The starting design is a 94-residue helical minibinder, and its target is an NfeD family protein from Cyanobacteriota.

Target sequence: MSQFFDGMATVSKTIRPPFAGRVHFRGTWWNAVCQSSTTLNPGDLVRVVDREGITLIVELVSRISTIESPETIVHLESDEVRES

Starting design: SAAEEAFELAIESGDEDPLVFINLAANETAEENGLEGEAQADFVFGLFKDPSVAKYAKKEFRKQLKKLIKKYGKKAIKKLAKFIVKELIELLES

The two are predicted to dock like this:
């Protein structure tokens, strides 16, 4: 892999392994897949670790979301087991 | 433009797959036609939707580059990549 591909990209279309998504890398758009089973979402920062054709192989560096999602907050509130 | 800058950097790196240059040329072509953001991404992705198109483009690039690089040097890389993008557009429209 050439030095051109040593760098970070931002996810622009969800990468749901094994299915490809998209990343924005060096001002251009590329197909991207992740070797792990982790779904990568738009805005996530990823590192390019390899390339196959025009598909970049990426790994998560950090997620854009730094707070709990509304769904996560709802689940936390529903953890009380005094229902029913 | 960002695609033009990326293309020049890739040429300077010296050992890129033909598909790298073709993808960068597709991005530059999209920018030249006023596309940006997701519209640019959709244009670029659309060219390579069929994997056989990418294989054809890579093969044709290598074939023509061998003839052109001896005469024109690295200048041939960008011109050929942009020519291939135009051929791919015509192929998809046919």

The binder's first helix lies against the target's helical Phe4 and the loop residues Arg26 and Gly27. The following loop reaches target Ser2 and Arg51. The second helix runs along the target strand containing Thr28, Trp29 and Trp30, while the third meets target Arg22, Trp29, Asn31 and Ile54.

All structures and binding outcomes described here are computed predictions, not measurements. Each candidate carries one mutation made on the running best, which is initially the starting design.

## Candidate 1: Asn27 to Val

The Asn27 to Val variant is predicted to bind far worse and is dropped. In the binder's second helix, Asn27 rests against target Thr28 and hydrogen bonds to the backbone of Trp29. With valine, no reliable binding arrangement emerges. Its branched, nonpolar side chain cannot make that bond and may also fit poorly beside the strand.

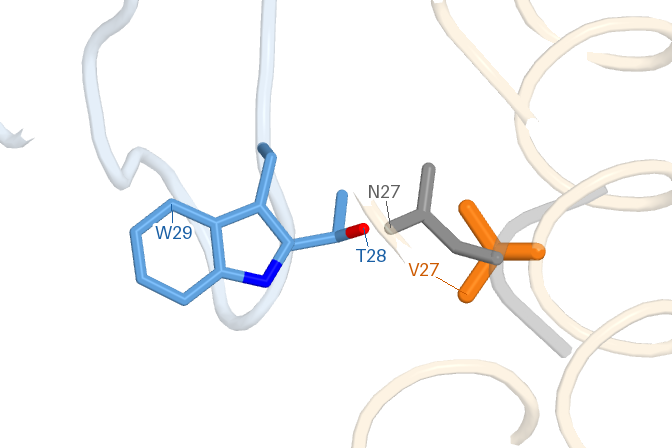
Binder Asn27 to Val beside target Thr28 and Trp29, with the old side chain in gray, the new one in orange and target residues in blue. Dashes in these pictures mark polar contacts in a single prediction; the discussion ignores those that don't recur across predictions.

## Candidate 2: Phe48 to Leu

Predicted binding by the Phe48 to Leu variant resembles that of the running best. Both side chains reach from the third helix to target Ile54, which suggests that this hydrophobic contact does not require an aromatic ring. With nothing gained, Phe48 stays.

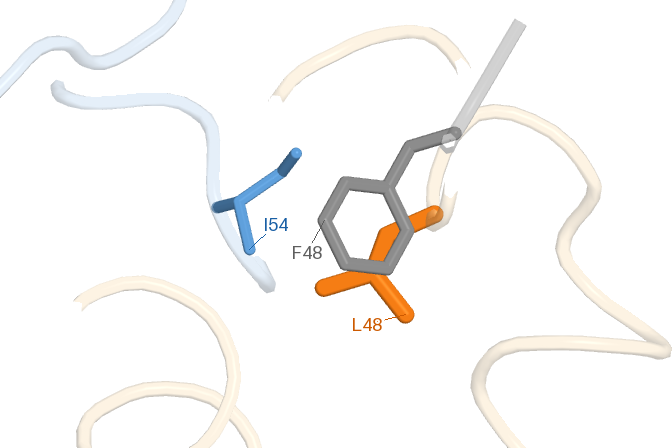
Binder Phe48 to Leu beside target Ile54.

## Candidate 3: Leu24 to Ala

After Leu24 to Ala, modelled binding is much worse than that of the running best. Leu24, in the second helix, nestles among target Phe4, Thr28 and Trp30. The alanine variant yields no dependable model of the complex, probably because a methyl group leaves this largely hydrophobic space unfilled.

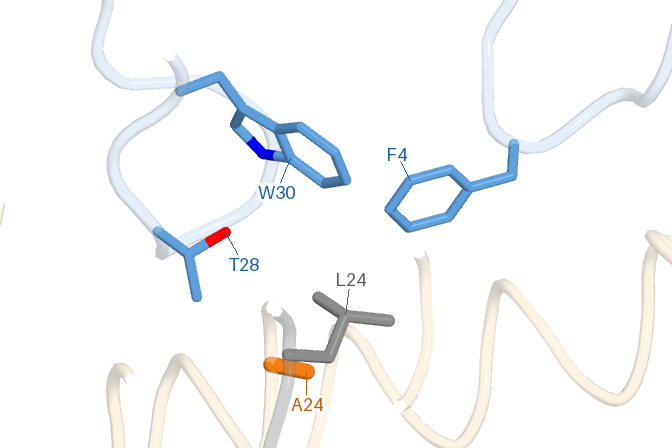
Binder Leu24 to Ala among target Phe4, Thr28 and Trp30.

## Candidate 4: Ser13 to Tyr

Ser13 to Tyr is predicted to enhance affinity, and this candidate becomes the running best. The serine, in the first helix, only grazes target Ser2 and Phe4. Tyrosine lies against Gln3 and Phe4, so its broad ring plausibly covers target surface that serine is too small to reach.

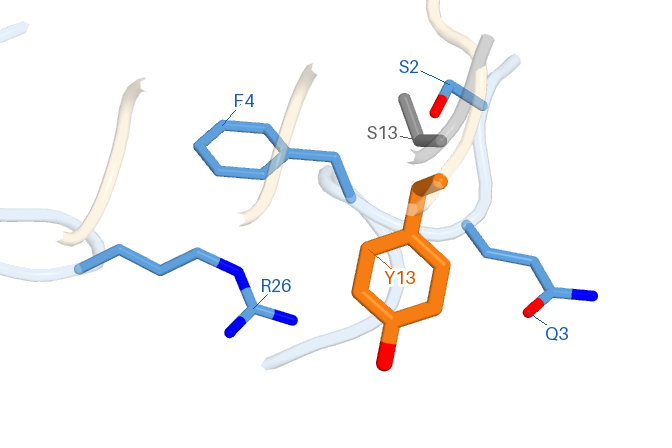
Binder Ser13 to Tyr near target Ser2, Gln3, Phe4 and Arg26.

## Candidate 5: Asn27 to Met

Asn27 to Met is expected to weaken binding greatly. The position of the binder becomes uncertain, as it does with valine. Methionine is flexible and unbranched, but it is longer than asparagine and has no amide to offer the backbone of target Trp29. Flexibility alone apparently cannot replace a short polar group here.

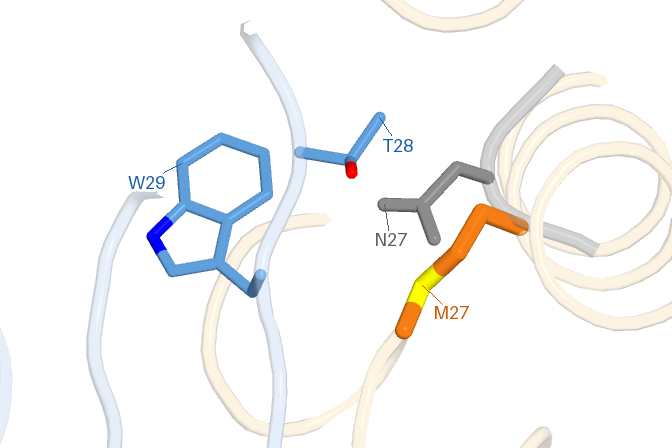
Binder Asn27 to Met beside target Thr28 and Trp29.

## Candidate 6: Leu24 to His

The Leu24 to His variant is set aside, with far poorer predicted binding. No trustworthy complex is modelled once histidine replaces the leucine that meets target Phe4, Thr28 and Trp30. Histidine supplies bulk, but as a flat, polar ring. Together with the alanine result, this suggests that the site needs both volume and hydrophobic character.

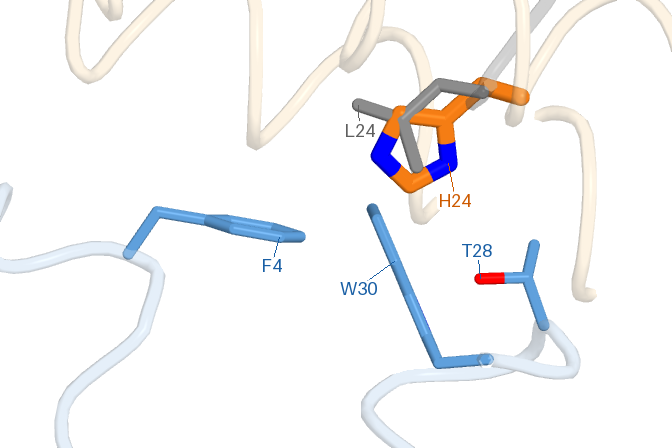
Binder Leu24 to His among target Phe4, Thr28 and Trp30.

## Candidate 7: Ala10 to Leu

Computed binding by the Ala10 to Leu variant falls far behind that of the running best. Ala10 sits in the first helix against target Phe4, and with leucine the binder finds no convincing placement. Although leucine is chemically suited to an aromatic neighbor, the helix probably lies too close to accommodate it.

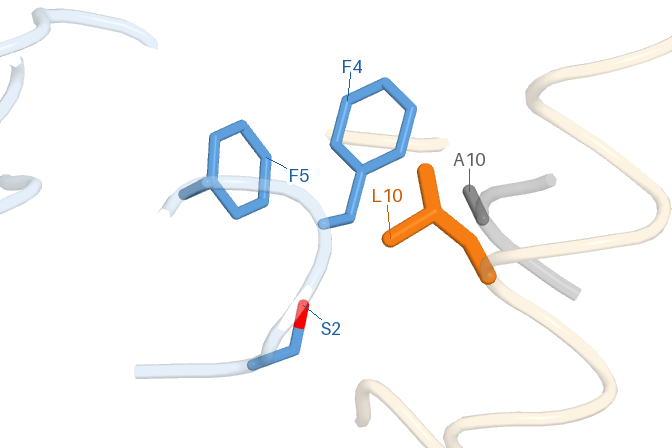
Binder Ala10 to Leu near target Ser2, Phe4 and Phe5.

## Candidate 8: Phe45 to Tyr

With Phe45 to Tyr, predicted binding is much worse than that of the running best. Phe45, in the third helix, leans on target Arg22 and Asn31, whereas tyrosine only brushes them. A new contact between binder Ala6 and target Arg26 does not compensate. The added hydroxyl may be hard to accommodate on a rigid ring at this site.

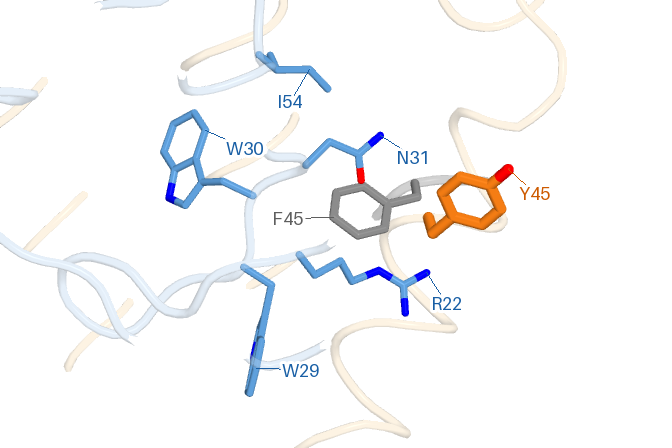
Binder Phe45 to Tyr near target Arg22, Trp29, Trp30, Asn31 and Ile54.

## Candidate 9: Asn27 to Gln

Asn27 to Gln brings a large predicted reduction in affinity. Glutamine keeps the contact with target Thr28 and the hydrogen bond to the Trp29 backbone, and it also rests against Trp29. Elsewhere, however, binder Asn23 loses its own bond to that backbone, Leu19 leaves target Gly53, and Phe45 leaves target Arg22.

The extra methylene seems to preserve the local bond at the expense of the surrounding fit. Taken with valine and methionine, this points to a need for both the amide and the length of asparagine.

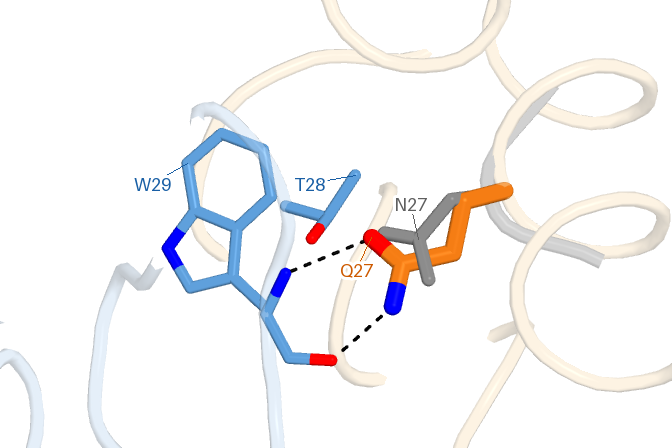
Binder Asn27 to Gln beside target Thr28 and Trp29.

## Candidate 10: Asp15 to Glu

Asp15 to Glu likely improves binding, according to the prediction, and joins Tyr13 in the running best. Before the mutation, this loop aspartate touches and hydrogen bonds to target Ser2. Glutamate retains the hydrogen bond and adds a salt bridge to target Arg51. Its longer reach appears to outweigh the loss of contact between binder Leu19 and target Gly53.

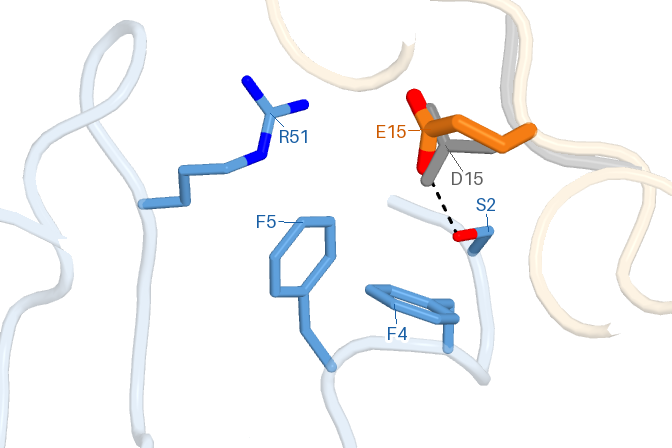
Binder Asp15 to Glu near target Ser2, Phe4, Phe5 and Arg51.

## Candidate 11: Asp42 to Leu

The Asp42 to Leu variant is predicted to bind worse and is not kept. Asp42 forms a salt bridge from the third helix to target Arg22, which leucine scarcely contacts. Binder Gln40 gains a hydrogen bond to target Trp29, but this apparently cannot repay the lost charge pairing.

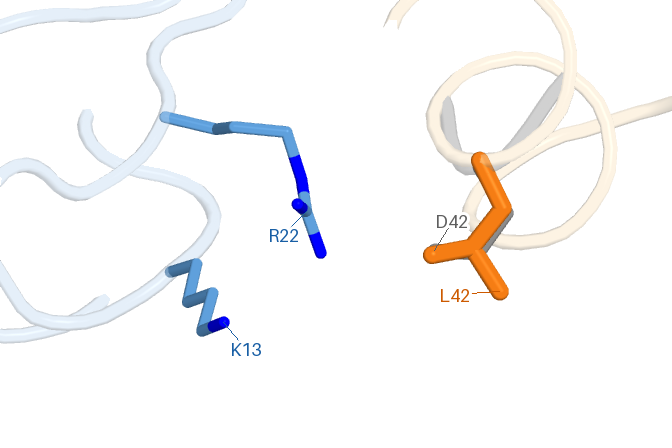
Binder Asp42 to Leu near target Lys13 and Arg22.

## Candidate 12: Asn23 to Leu

Modelled binding by the Asn23 to Leu variant trails that of the running best. Asn23, in the second helix, touches target Trp30 and Ile54 while hydrogen bonding to the Trp29 backbone. Leucine keeps the packing but cannot form the bond. Binder Asn27 also loses its bond to Trp29, and Val20 parts from target Arg51. The neighboring asparagines may therefore work together to align the helix with the strand.

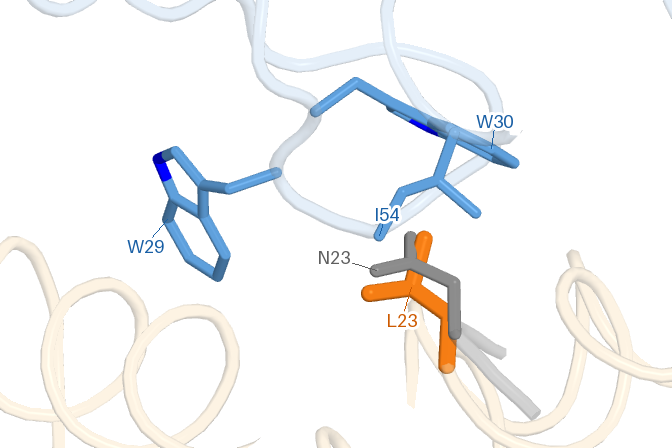
Binder Asn23 to Leu beside target Trp29, Trp30 and Ile54.

## Candidate 13: Ala41 to Asp

After Ala41 to Asp, binding is expected to be far worse than that of the running best. Ala41, in the third helix, lies against target Arg22 and Trp29. Aspartate keeps these contacts and forms a salt bridge to Arg22, but binder Asp42 loses its bridge to the same arginine. One charge pair thus replaces another, while a larger, charged group occupies what is probably a tight space.

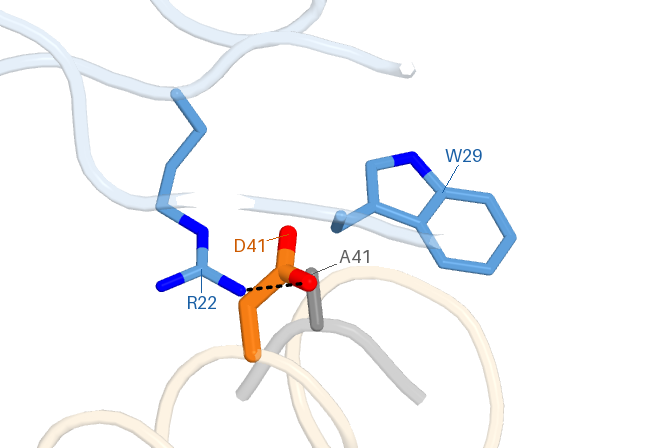
Binder Ala41 to Asp beside target Arg22 and Trp29.

## Candidate 14: Phe45 to Met

Phe45 to Met is modelled as an affinity-enhancing mutation and is carried forward with Tyr13 and Glu15. In the design that enters this step, Phe45 contacts only target Asn31. Methionine keeps that contact and also reaches Trp30 and Ile54. A flexible, nonpolar chain seems to follow this surface better than the rigid ring of either phenylalanine or tyrosine.

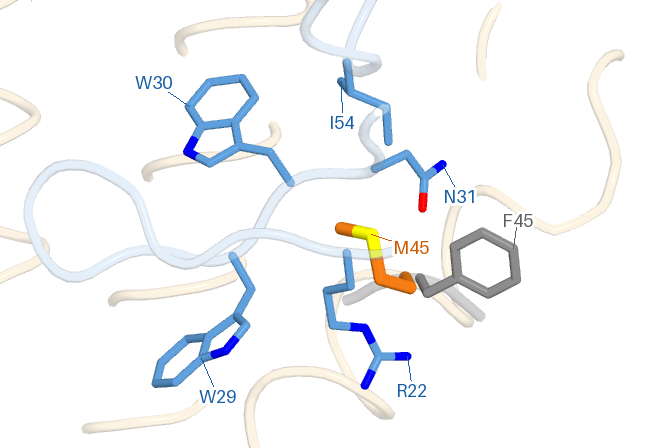
Binder Phe45 to Met near target Arg22, Trp29, Trp30, Asn31 and Ile54.

## Candidate 15: Ala41 to Val

For Ala41 to Val, the prediction is much weaker binding. Valine retains alanine's contacts with target Arg22 and Trp29 and extends to Trp30 and Asn31, while binder Gln40 slips away from Trp29. The added contacts do not by themselves explain so large a decline. Since aspartate also fares poorly, crowding is a reasonable inference, and valine's low helix propensity may contribute.

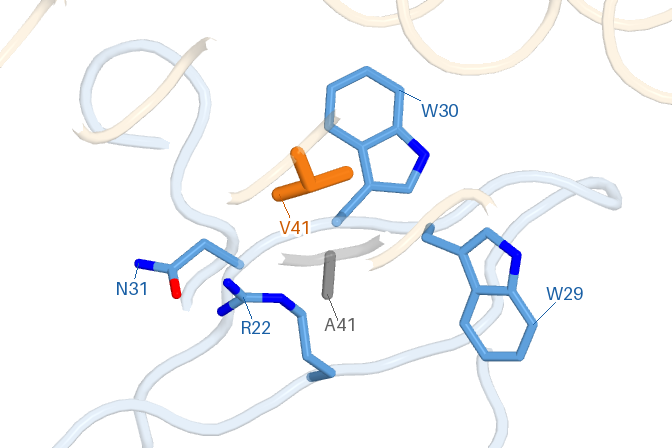
Binder Ala41 to Val near target Arg22, Trp29, Trp30 and Asn31, with the old binder laid onto the new pose.

## Candidate 16: Glu38 to Val

The Glu38 to Val variant is discarded, as its computed binding is far poorer. In the running best, Glu38 of the third helix forms a salt bridge with target Arg22. Valine makes no consistent contact with the target. As at Asp42, removing a negative charge beside this arginine appears costly.

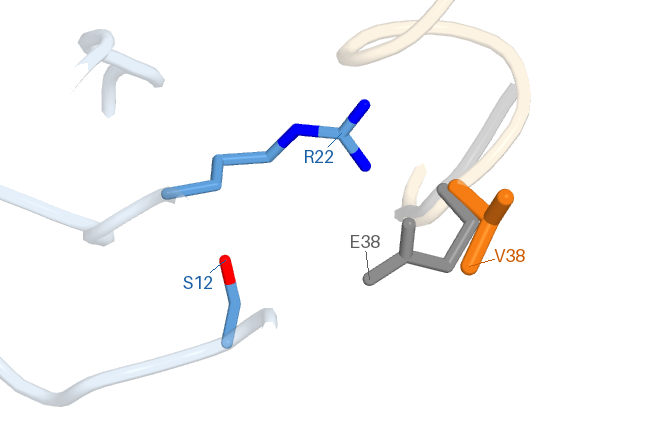
Binder Glu38 to Val near target Ser12 and Arg22.

## Candidate 17: Asn23 to Met

Predicted binding by the Asn23 to Met variant lags far behind that of the running best. Like leucine, methionine maintains contact with target Trp30 and Ile54 but gives up the hydrogen bond to the Trp29 backbone. Both results suggest that nonpolar packing cannot replace this bond, although the contacts do not show why methionine carries the larger penalty.

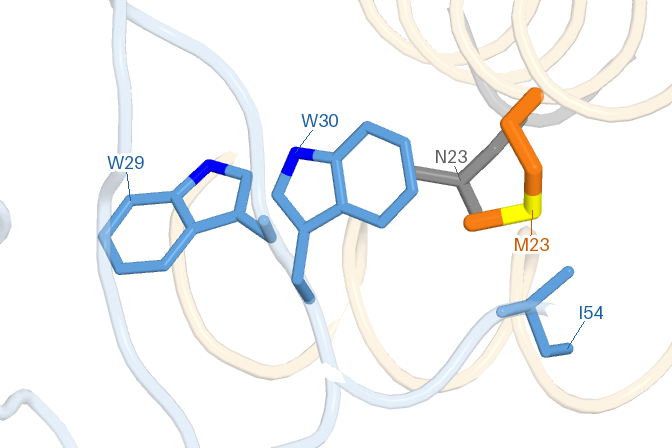
Binder Asn23 to Met beside target Trp29, Trp30 and Ile54.

## The final design

The best design overall is candidate 14, which combines Ser13 to Tyr, Asp15 to Glu and Phe45 to Met. It is predicted to bind far better than the starting design, with a confidently modelled interface.

Final design: SAAEEAFELAIEYGEEDPLVFINLAANETAEENGLEGEAQADFVMGLFKDPSVAKYAKKEFRKQLKKLIKKYGKKAIKKLAKFIVKELIELLES

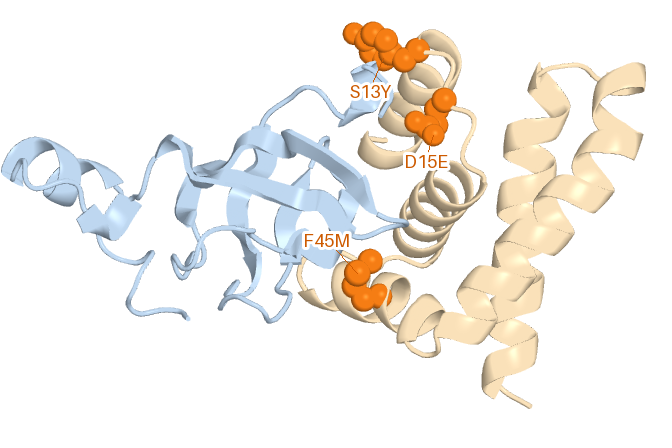
The whole final complex, with the target in pale blue, the binder in pale orange and the side chains that differ from the start as orange spheres.

## What this target wants from a binder

At the center of the interface, the predictions favor asparagines at binder positions 23 and 27, both bonded to the backbone of target Trp29. Between them, Leu24 supplies hydrophobic bulk against target Phe4, Thr28 and Trp30. Around this core, the models prefer a large aromatic residue at binder position 13 against target Gln3 and Phe4, and a flexible methionine at 45 against target Trp30, Asn31 and Ile54. Position 48 accepts either phenylalanine or leucine.

The target's arginines favor acidic partners. Binder Glu15 and Asp17 pair with target Arg51, and binder Glu38 and Asp42 pair with target Arg22.

The predictions argue against enlarging binder Ala10 or Ala41, making Leu24 small or polar, placing tyrosine at 45, or exchanging the acids at 38 and 42 for hydrophobic residues. They likewise disfavor nonpolar replacements for either central asparagine, and even the slightly longer glutamine at 27. A new contact tends to be favored only when the central packing and hydrogen bonds remain undisturbed.